The target was a PAS domain-containing protein from Chromobacterium. Its binding site lay along an extended helical surface, where leucines and other nonpolar side chains were interspersed with polar and charged ones.

Target sequence: MVEGLFFDGPGTEPAGMLMHELLIHKIELEAQLIELQNNNAFVEQIRDQYVDFYETASAGLITVDARGMITEVNKTAIESLGISKEKVVGALFSRFVASGDQNRWSLFFERALYDKENNGESIILALNVRSFHHTGVFHIDCQRKYVVGMGVIVRLTLTDFSKIKRAEAEMLDRLAQQE

The starting design was a 94-residue minibinder that met this surface with two helices: SYEVEESLLRMLLSAMVTHADLKRQIDELLDTFRRLGREMAEAKSEEERRAVQAKLDATLREARDVIAQADRAIHTADQIHILSDRFVAALAAS

This is the structural model for those sequences.
């Protein structure tokens, strides 16, 4: 198609050869564009399914006051602890922490209350669940907040440790992929 | 957090835009080469031939640059494909 077009000069390639090379690259770019579009649609679908899973299996939320007393608890947290809301609200959060982790909880909570540079810190604790019949392992994020009329509170976000192990492995794979 | 998924989707989108733009540039270069070939065939004076040759030289330089860009874009897309496959495999394993 683009044969015989030569505009010769020292150190230059013939125009016909460059036109042919451009056409080859165009074909490759077109093939890859289709592949990229398919990958994008597929990744979007998987992300949407994964987001729905995490959003509908929302983490347990527990609000504690400066004494560590539970003032609010959501449905997911109640289900995770296996204890009625009436027995959770008004109790110290420490009552649900396994005996082996009591000191770790106390230090973590003290830092959450008083150390502003400790934002976004987390801890892994064993908690007593199902009316104290079992021990579950939870990843706990804390966020210190100030509420007019209540003073300083700490919101705890409780997540099943197996979910976090799965998410961490996924994140490490993604970070490796970004390079 | 979904930062890694969003980063992958942004890389995919960027690659798609780059590929489409390079395809457009290649089409334009091919059309320019065809036009210049006709202009050279129709040139009747040395001045006309020299003017067409100057345009051709510029087009040759642009073509080499676009080919280099296409090579890099093709390589980048291959890497994004590998990352996409690894992301999917990691989700399936969990």
């Amino acid at each position: 198609m683009v044969e015989g077009l030569f505009f010769d000069g020292p150190g230059t390639e013939p125009a016909g050869m460059l036109m042919h090379e451009l056409l080859i690259h165009k074909i490759e770019l077109e093939a890859q564009l289709i592949e990229l579009q398919n990958n994008n649609a597929f990744v979007e679908q998987i992300r949407d399914q994964y987001v729905d899973f995490y959003e509908t299996a929302s983490a347990g939320l527990i609000t504690v006051d400066a004494r560590g007393m539970i003032t609010e608890v959501n449905k997911t947290a109640i289900e995770s602890l296996g204890i009625s809301k009436e027995k959770v609200v008004g109790a110290l959060f420490s009552r649900f922490v396994a005996s082996g982790d009591q000191n770790r909880w106390s230090l973590f909570f003290e830092r959450a209350l008083y150390d502003k540079e400790n934002n976004g810190e987390s801890i892994i604790l064993a908690l007593n669940v199902r009316s104290f019949h079992h021990t579950g392992v939870f990843h706990i994020d804390c966020q210190r907040k100030y509420v007019v009329g209540m003073g300083v509170i700490v919101r705890l976000t409780l997540t099943d440790f197996s979910k976090i192990k799965r998410a961490e492995a996924e994140m490490l794979d993604r970070l490796a992929q970004q390079e | 957090s979904y930062e890694v998924e969003e980063s992958l989707l942004r890389m995919l989108l960027s690659a798609m835009v780059t590929h489409a733009d390079l395809k457009r540039q290649i089409d334009e270069l091919l059309d320019t080469f065809r036009r210049l070939g006709r202009e050279m065939a129709e040139a009747k004076s040395e001045e006309e031939r020299r003017a067409v040759q100057a345009k051709l030289d510029a087009t040759l330089r642009e073509a080499r640059d676009v080919i280099a860009q296409a090579d890099r874009a093709i390589h980048t897309a291959d890497q994004i494909h590998i990352l996409s496959d690894r992301f999917v495999a990691a989700l399936a394993a969990s």

All structures and outcomes described here were computed, and none was confirmed by experiment. Each step altered the best binder so far, called the incumbent, and was judged against it.

The first step, K23I, replaced a lysine in the binder's first helix that lay against target K26 and formed a salt bridge with target E30. Predicted binding was improved, and the variant became the incumbent. Isoleucine gave up the salt bridge but still touched both residues and added target L29, suggesting that nonpolar packing was worth more here than the charge pair.

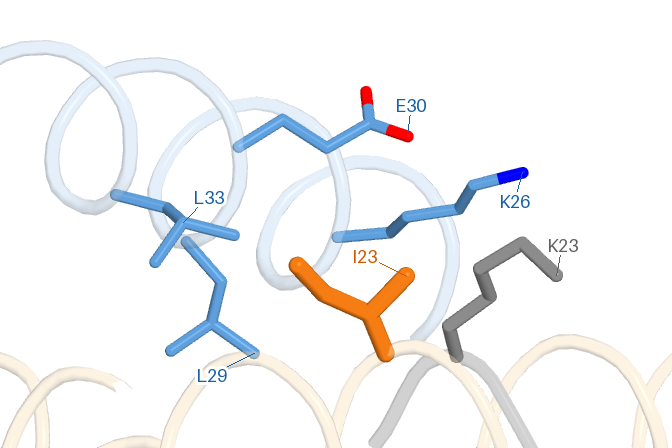
K23I, with the old side chain in gray, the new one in orange and target K26, L29, E30 and L33 in blue. Dashes in these pictures mark polar contacts in a single prediction; the text follows the consensus of the predictions, so the two can differ.

One turn away, H19L exchanged a histidine that touched target L29, L33 and L36 and hydrogen-bonded to target Q32. The variant ranked worse and was set aside. Leucine lost the hydrogen bond and the contact with target L29, and a backbone hydrogen bond between binder I74 and target Q32 also vanished. New packing elsewhere apparently could not repay these losses.

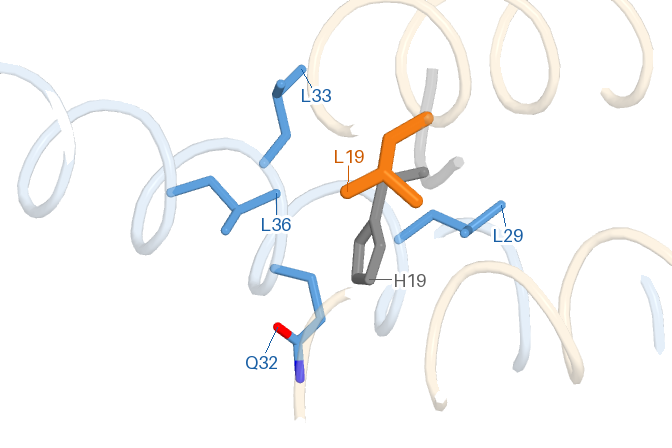
H19L beside target L29, Q32, L33 and L36.

S1Y changed the binder's N-terminal serine, which only grazed target Y50 and E72. Predicted binding was unchanged, so the incumbent stayed. The tyrosine found no lasting partner, perhaps because chain ends tend to be mobile.

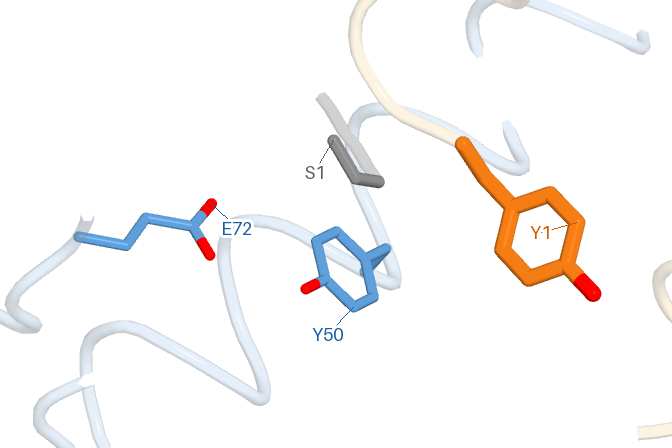
S1Y with target Y50 and E72.

The next step combined L9D, M16T, L22M and S84L. Binder L9 had rested on target V43, E44 and R47, and binder M16 on target L33, L36, Q37 and N40. Binder L22 and S84 had merely brushed target L29 and N39, respectively. The combination ranked about level with the incumbent and was not kept. Aspartate made only faint contacts, threonine retained just target L33, and binder E6 and L8 lost their holds on target R47 and V43. The new methionine remained peripheral, while leucine 84 settled against target N39. That gain may have offset the losses, or the lost contacts may have mattered little.

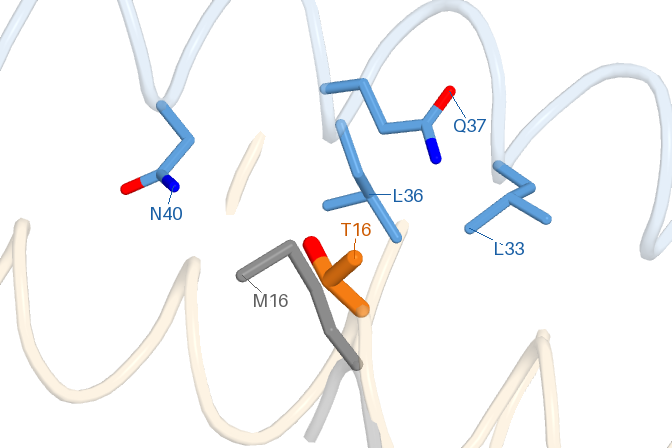
M16T with target L33, L36, Q37 and N40.

F33W, R34Q, A73L and I74Q also came together. Binder F33 had packed against target A15, M19 and L22, and binder I74, in the second helix, against target E28, L29 and Q32. The other two positions made only glancing contacts. Predicted affinity decreased, and the incumbent stood. Tryptophan traded target A15 and L22 for L5. Glutamine 74 hydrogen-bonded to target Q32 but lost the isoleucine's packing, and binder A77 and D78 lost contacts too. Poorer packing in both helices was a plausible cause, though no single substitution could be blamed.

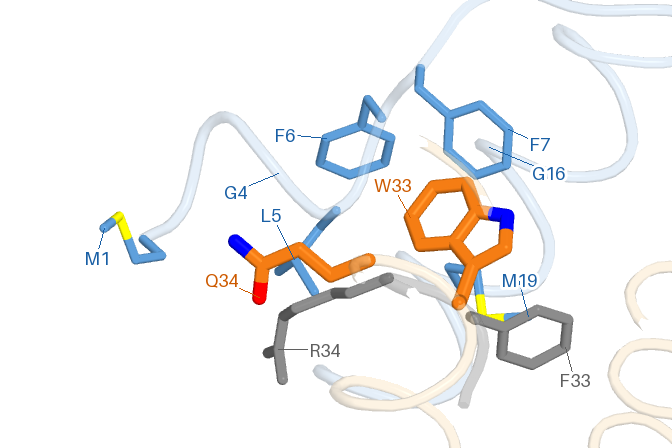
F33W and R34Q, with target residues including L5, F6, F7 and M19.

Y2W enlarged an aromatic residue that leaned on target Y50 and V51 at the start of the first helix. The substitution was predicted to be harmless, but brought no advantage and was dropped. Tryptophan kept both contacts and reached target R47, so either ring seemed adequate.

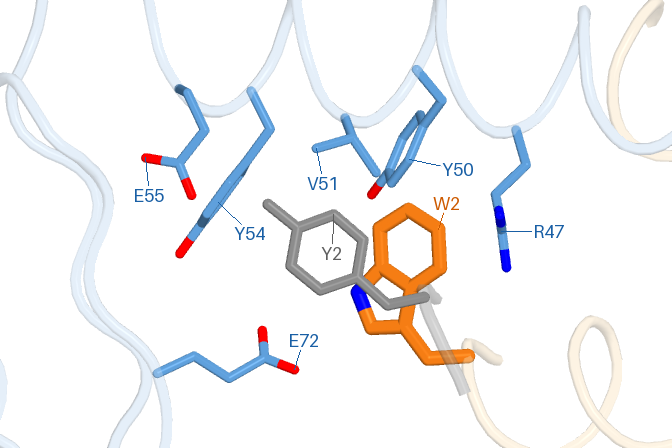
Y2W, with target residues including R47, Y50 and V51.

In the second helix, R64K replaced an arginine lying against target L18. Predicted affinity held steady, and arginine was retained. Lysine made the same contact, probably because both side chains offer a leucine a similar hydrocarbon stem.

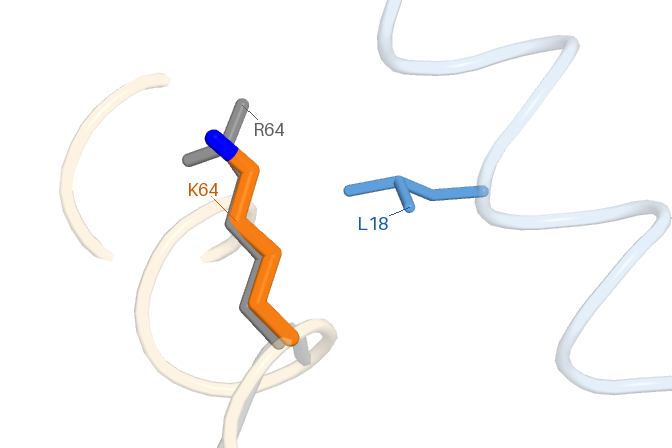
R64K beside target L18, with the old binder laid onto the new pose.

H19V, A20W, I26Q and G37L all fell in the first helix. Binder H19 had supplied its hydrogen bond to target Q32, and binder I26 had nestled among target L22, H25 and K26. Binder A20 had scarcely reached target L33, and binder G37 target L5 and F6. Predicted binding was far weaker, and the set was rejected. The binder could no longer be placed reliably, so no new contacts could be read. A lost hydrogen bond, a polar group in a packed position and crowding by larger side chains might each have contributed.

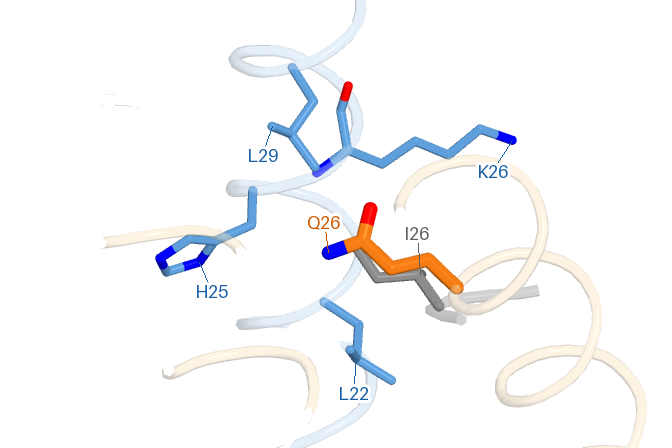
I26Q with target L22, H25, K26 and L29.

E5T shortened a first-helix glutamate that lay alongside target R47. This variant ranked better and took over as the incumbent. Threonine still touched the arginine, while farther away binder L60 gained contact with target P14 and binder S84 hydrogen-bonded to target N39. The binder may have shifted subtly, but the local contacts did not explain the gain.

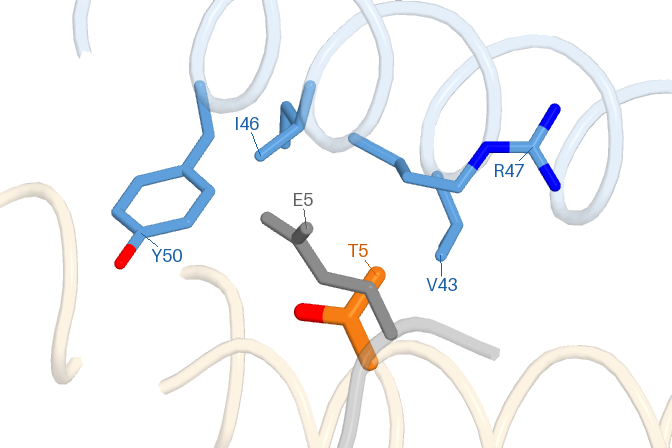
E5T near target V43, I46, R47 and Y50.

Another step joined L13S, R34Y, L60M and S84Y. Binder L13 had lacked a consistent partner, and binder R34 had skimmed target M19. Binder L60 had covered target P14, A15 and L18, and binder S84 had held its hydrogen bond to target N39. Predicted affinity increased, and all four substitutions were carried forward. Tyrosine 84 exchanged the hydrogen bond for packing across target N39, F42 and V43, and binder F87 also reached V43. Tyrosine 34 settled on target M19, methionine kept the leucine's partners, and serine lightly touched target N40. Broader aromatic coverage of nonpolar surface was a likely reason, although no substitution was tested alone.

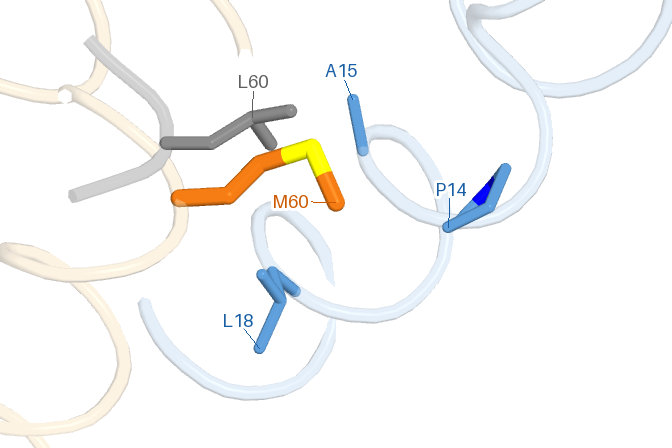
L60M with target P14, A15 and L18.

D78Q removed the charge from a second-helix aspartate that hydrogen-bonded to target Q32. Predicted binding was unchanged, and the incumbent remained. Glutamine made only slight contact with that residue, implying that this particular bond was dispensable.

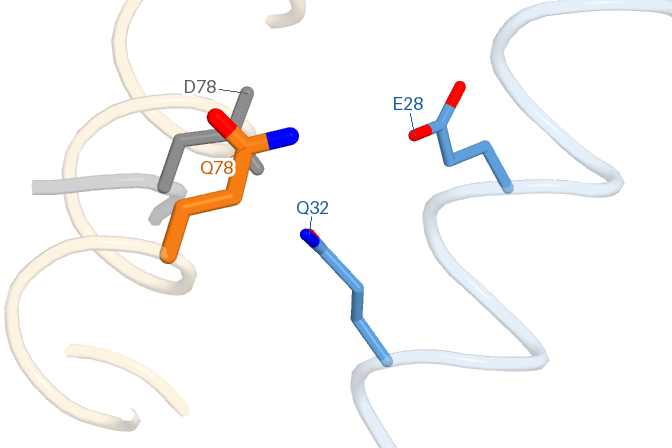
D78Q near target E28 and Q32.

T5I placed a nonpolar side chain where threonine met target R47. The variant ranked much the same and was not adopted. Isoleucine preserved the contact, although distant binder V88 slipped off target F42. The threonine's hydroxyl therefore seemed unnecessary, and the branched shape common to both residues may have suited the position better than glutamate.

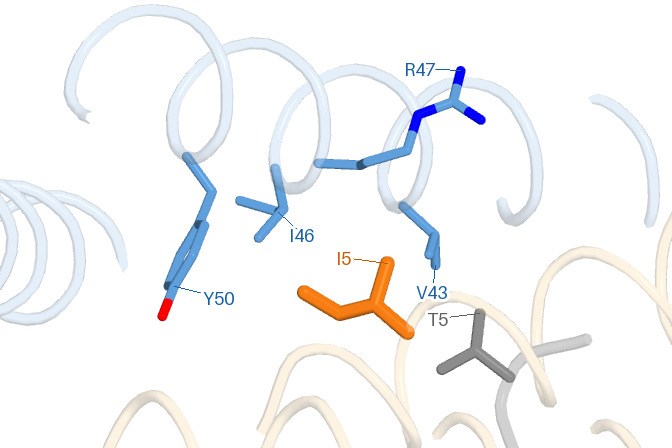
T5I with target V43, I46, R47 and Y50.

S13N lengthened a first-helix serine at the fringe of the interface, just within reach of target N40. It was predicted to be neutral, and serine stayed. Asparagine touched the same residue just as lightly, consistent with a position that contributed little.

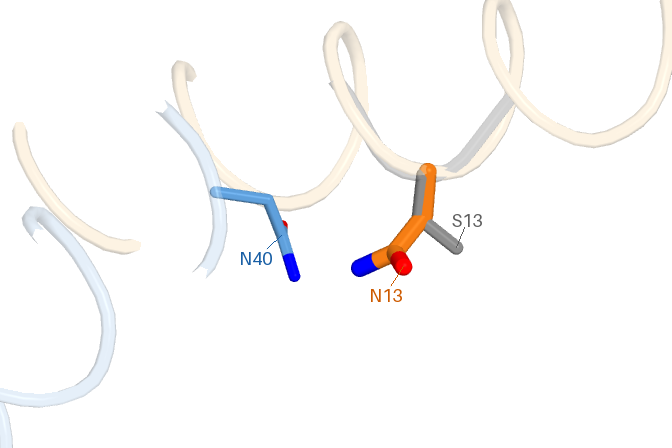
S13N beside target N40, with the old binder superimposed on the new pose.

D78Y put an aromatic ring in place of the aspartate bonded to target Q32. Predicted affinity neither rose nor fell appreciably, leaving the incumbent in place. Tyrosine only brushed that glutamine, while binder D71 gained packing against target H25. As with D78Q, the hydrogen bond appeared expendable.

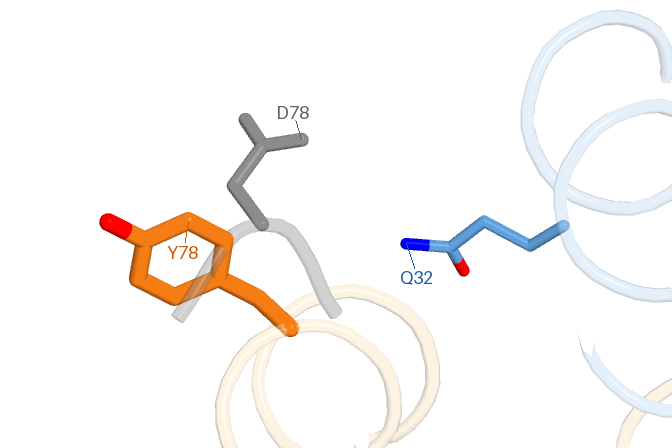
D78Y next to target Q32.

H19L, Y34K, A70Y and H81Y were then made together. Binder H19 and H81 had hydrogen-bonded to target Q32 and E35, respectively, while binder Y34 had rested on target M19 and binder A70 on target H25. Predicted binding was reduced, and the set was discarded. Both new tyrosines spread over more of the target, and tyrosine 81 hydrogen-bonded to target Q32. However, the histidines' hydrogen bonds disappeared, as did the one from binder D71 to target H25, and lysine hardly engaged target M19. The result agreed with that of H19L alone, although the other substitutions may have shared responsibility.

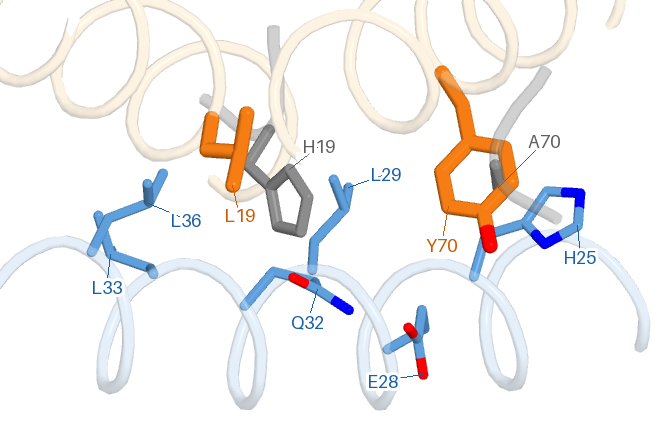
H19L and A70Y with target H25, E28, L29, Q32, L33 and L36.

The best design overall carried E5T, L13S, K23I, R34Y, L60M and S84Y. It ranked far better than the start, and its interface was predicted with confidence.

Final sequence: SYEVTESLLRMLSSAMVTHADLIRQIDELLDTFYRLGREMAEAKSEEERRAVQAKLDATMREARDVIAQADRAIHTADQIHILYDRFVAALAAS

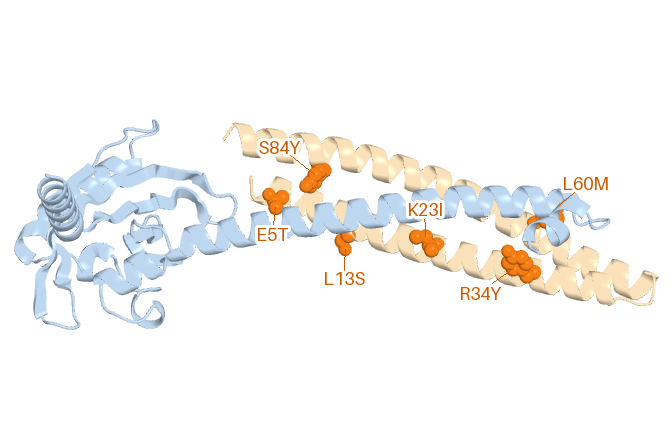
The whole final complex, with the target in pale blue, the binder in pale orange and the side chains that differ from the start as orange spheres.

The predictions favored a binder that laid nonpolar side chains along the target's helical surface while keeping selected polar partners. Binder I26, L30, F33, Y34, M60 and I67 covered the region around target A15, L18, M19 and L22. At the other end, binder Y84, F87, V88 and L91 covered target F42, V43 and I46. In the middle, the preferred arrangement had isoleucines at binder positions 23 and 74 against target L29, and histidine at position 19, where it could both pack and hydrogen-bond to target Q32. Single substitutions gave the clearest support to isoleucine over lysine at 23, histidine over leucine at 19, and threonine or isoleucine over glutamate at 5.

Binder positions 1, 2, 13, 64 and 78 tolerated the individual substitutions tried without predicted benefit. The predictions argued against a purely aliphatic residue at binder position 19. Less certainly, because the evidence came from combined substitutions, they also disfavored polar residues at 26 and 74 and added bulk at 20, 33, 37 and 70.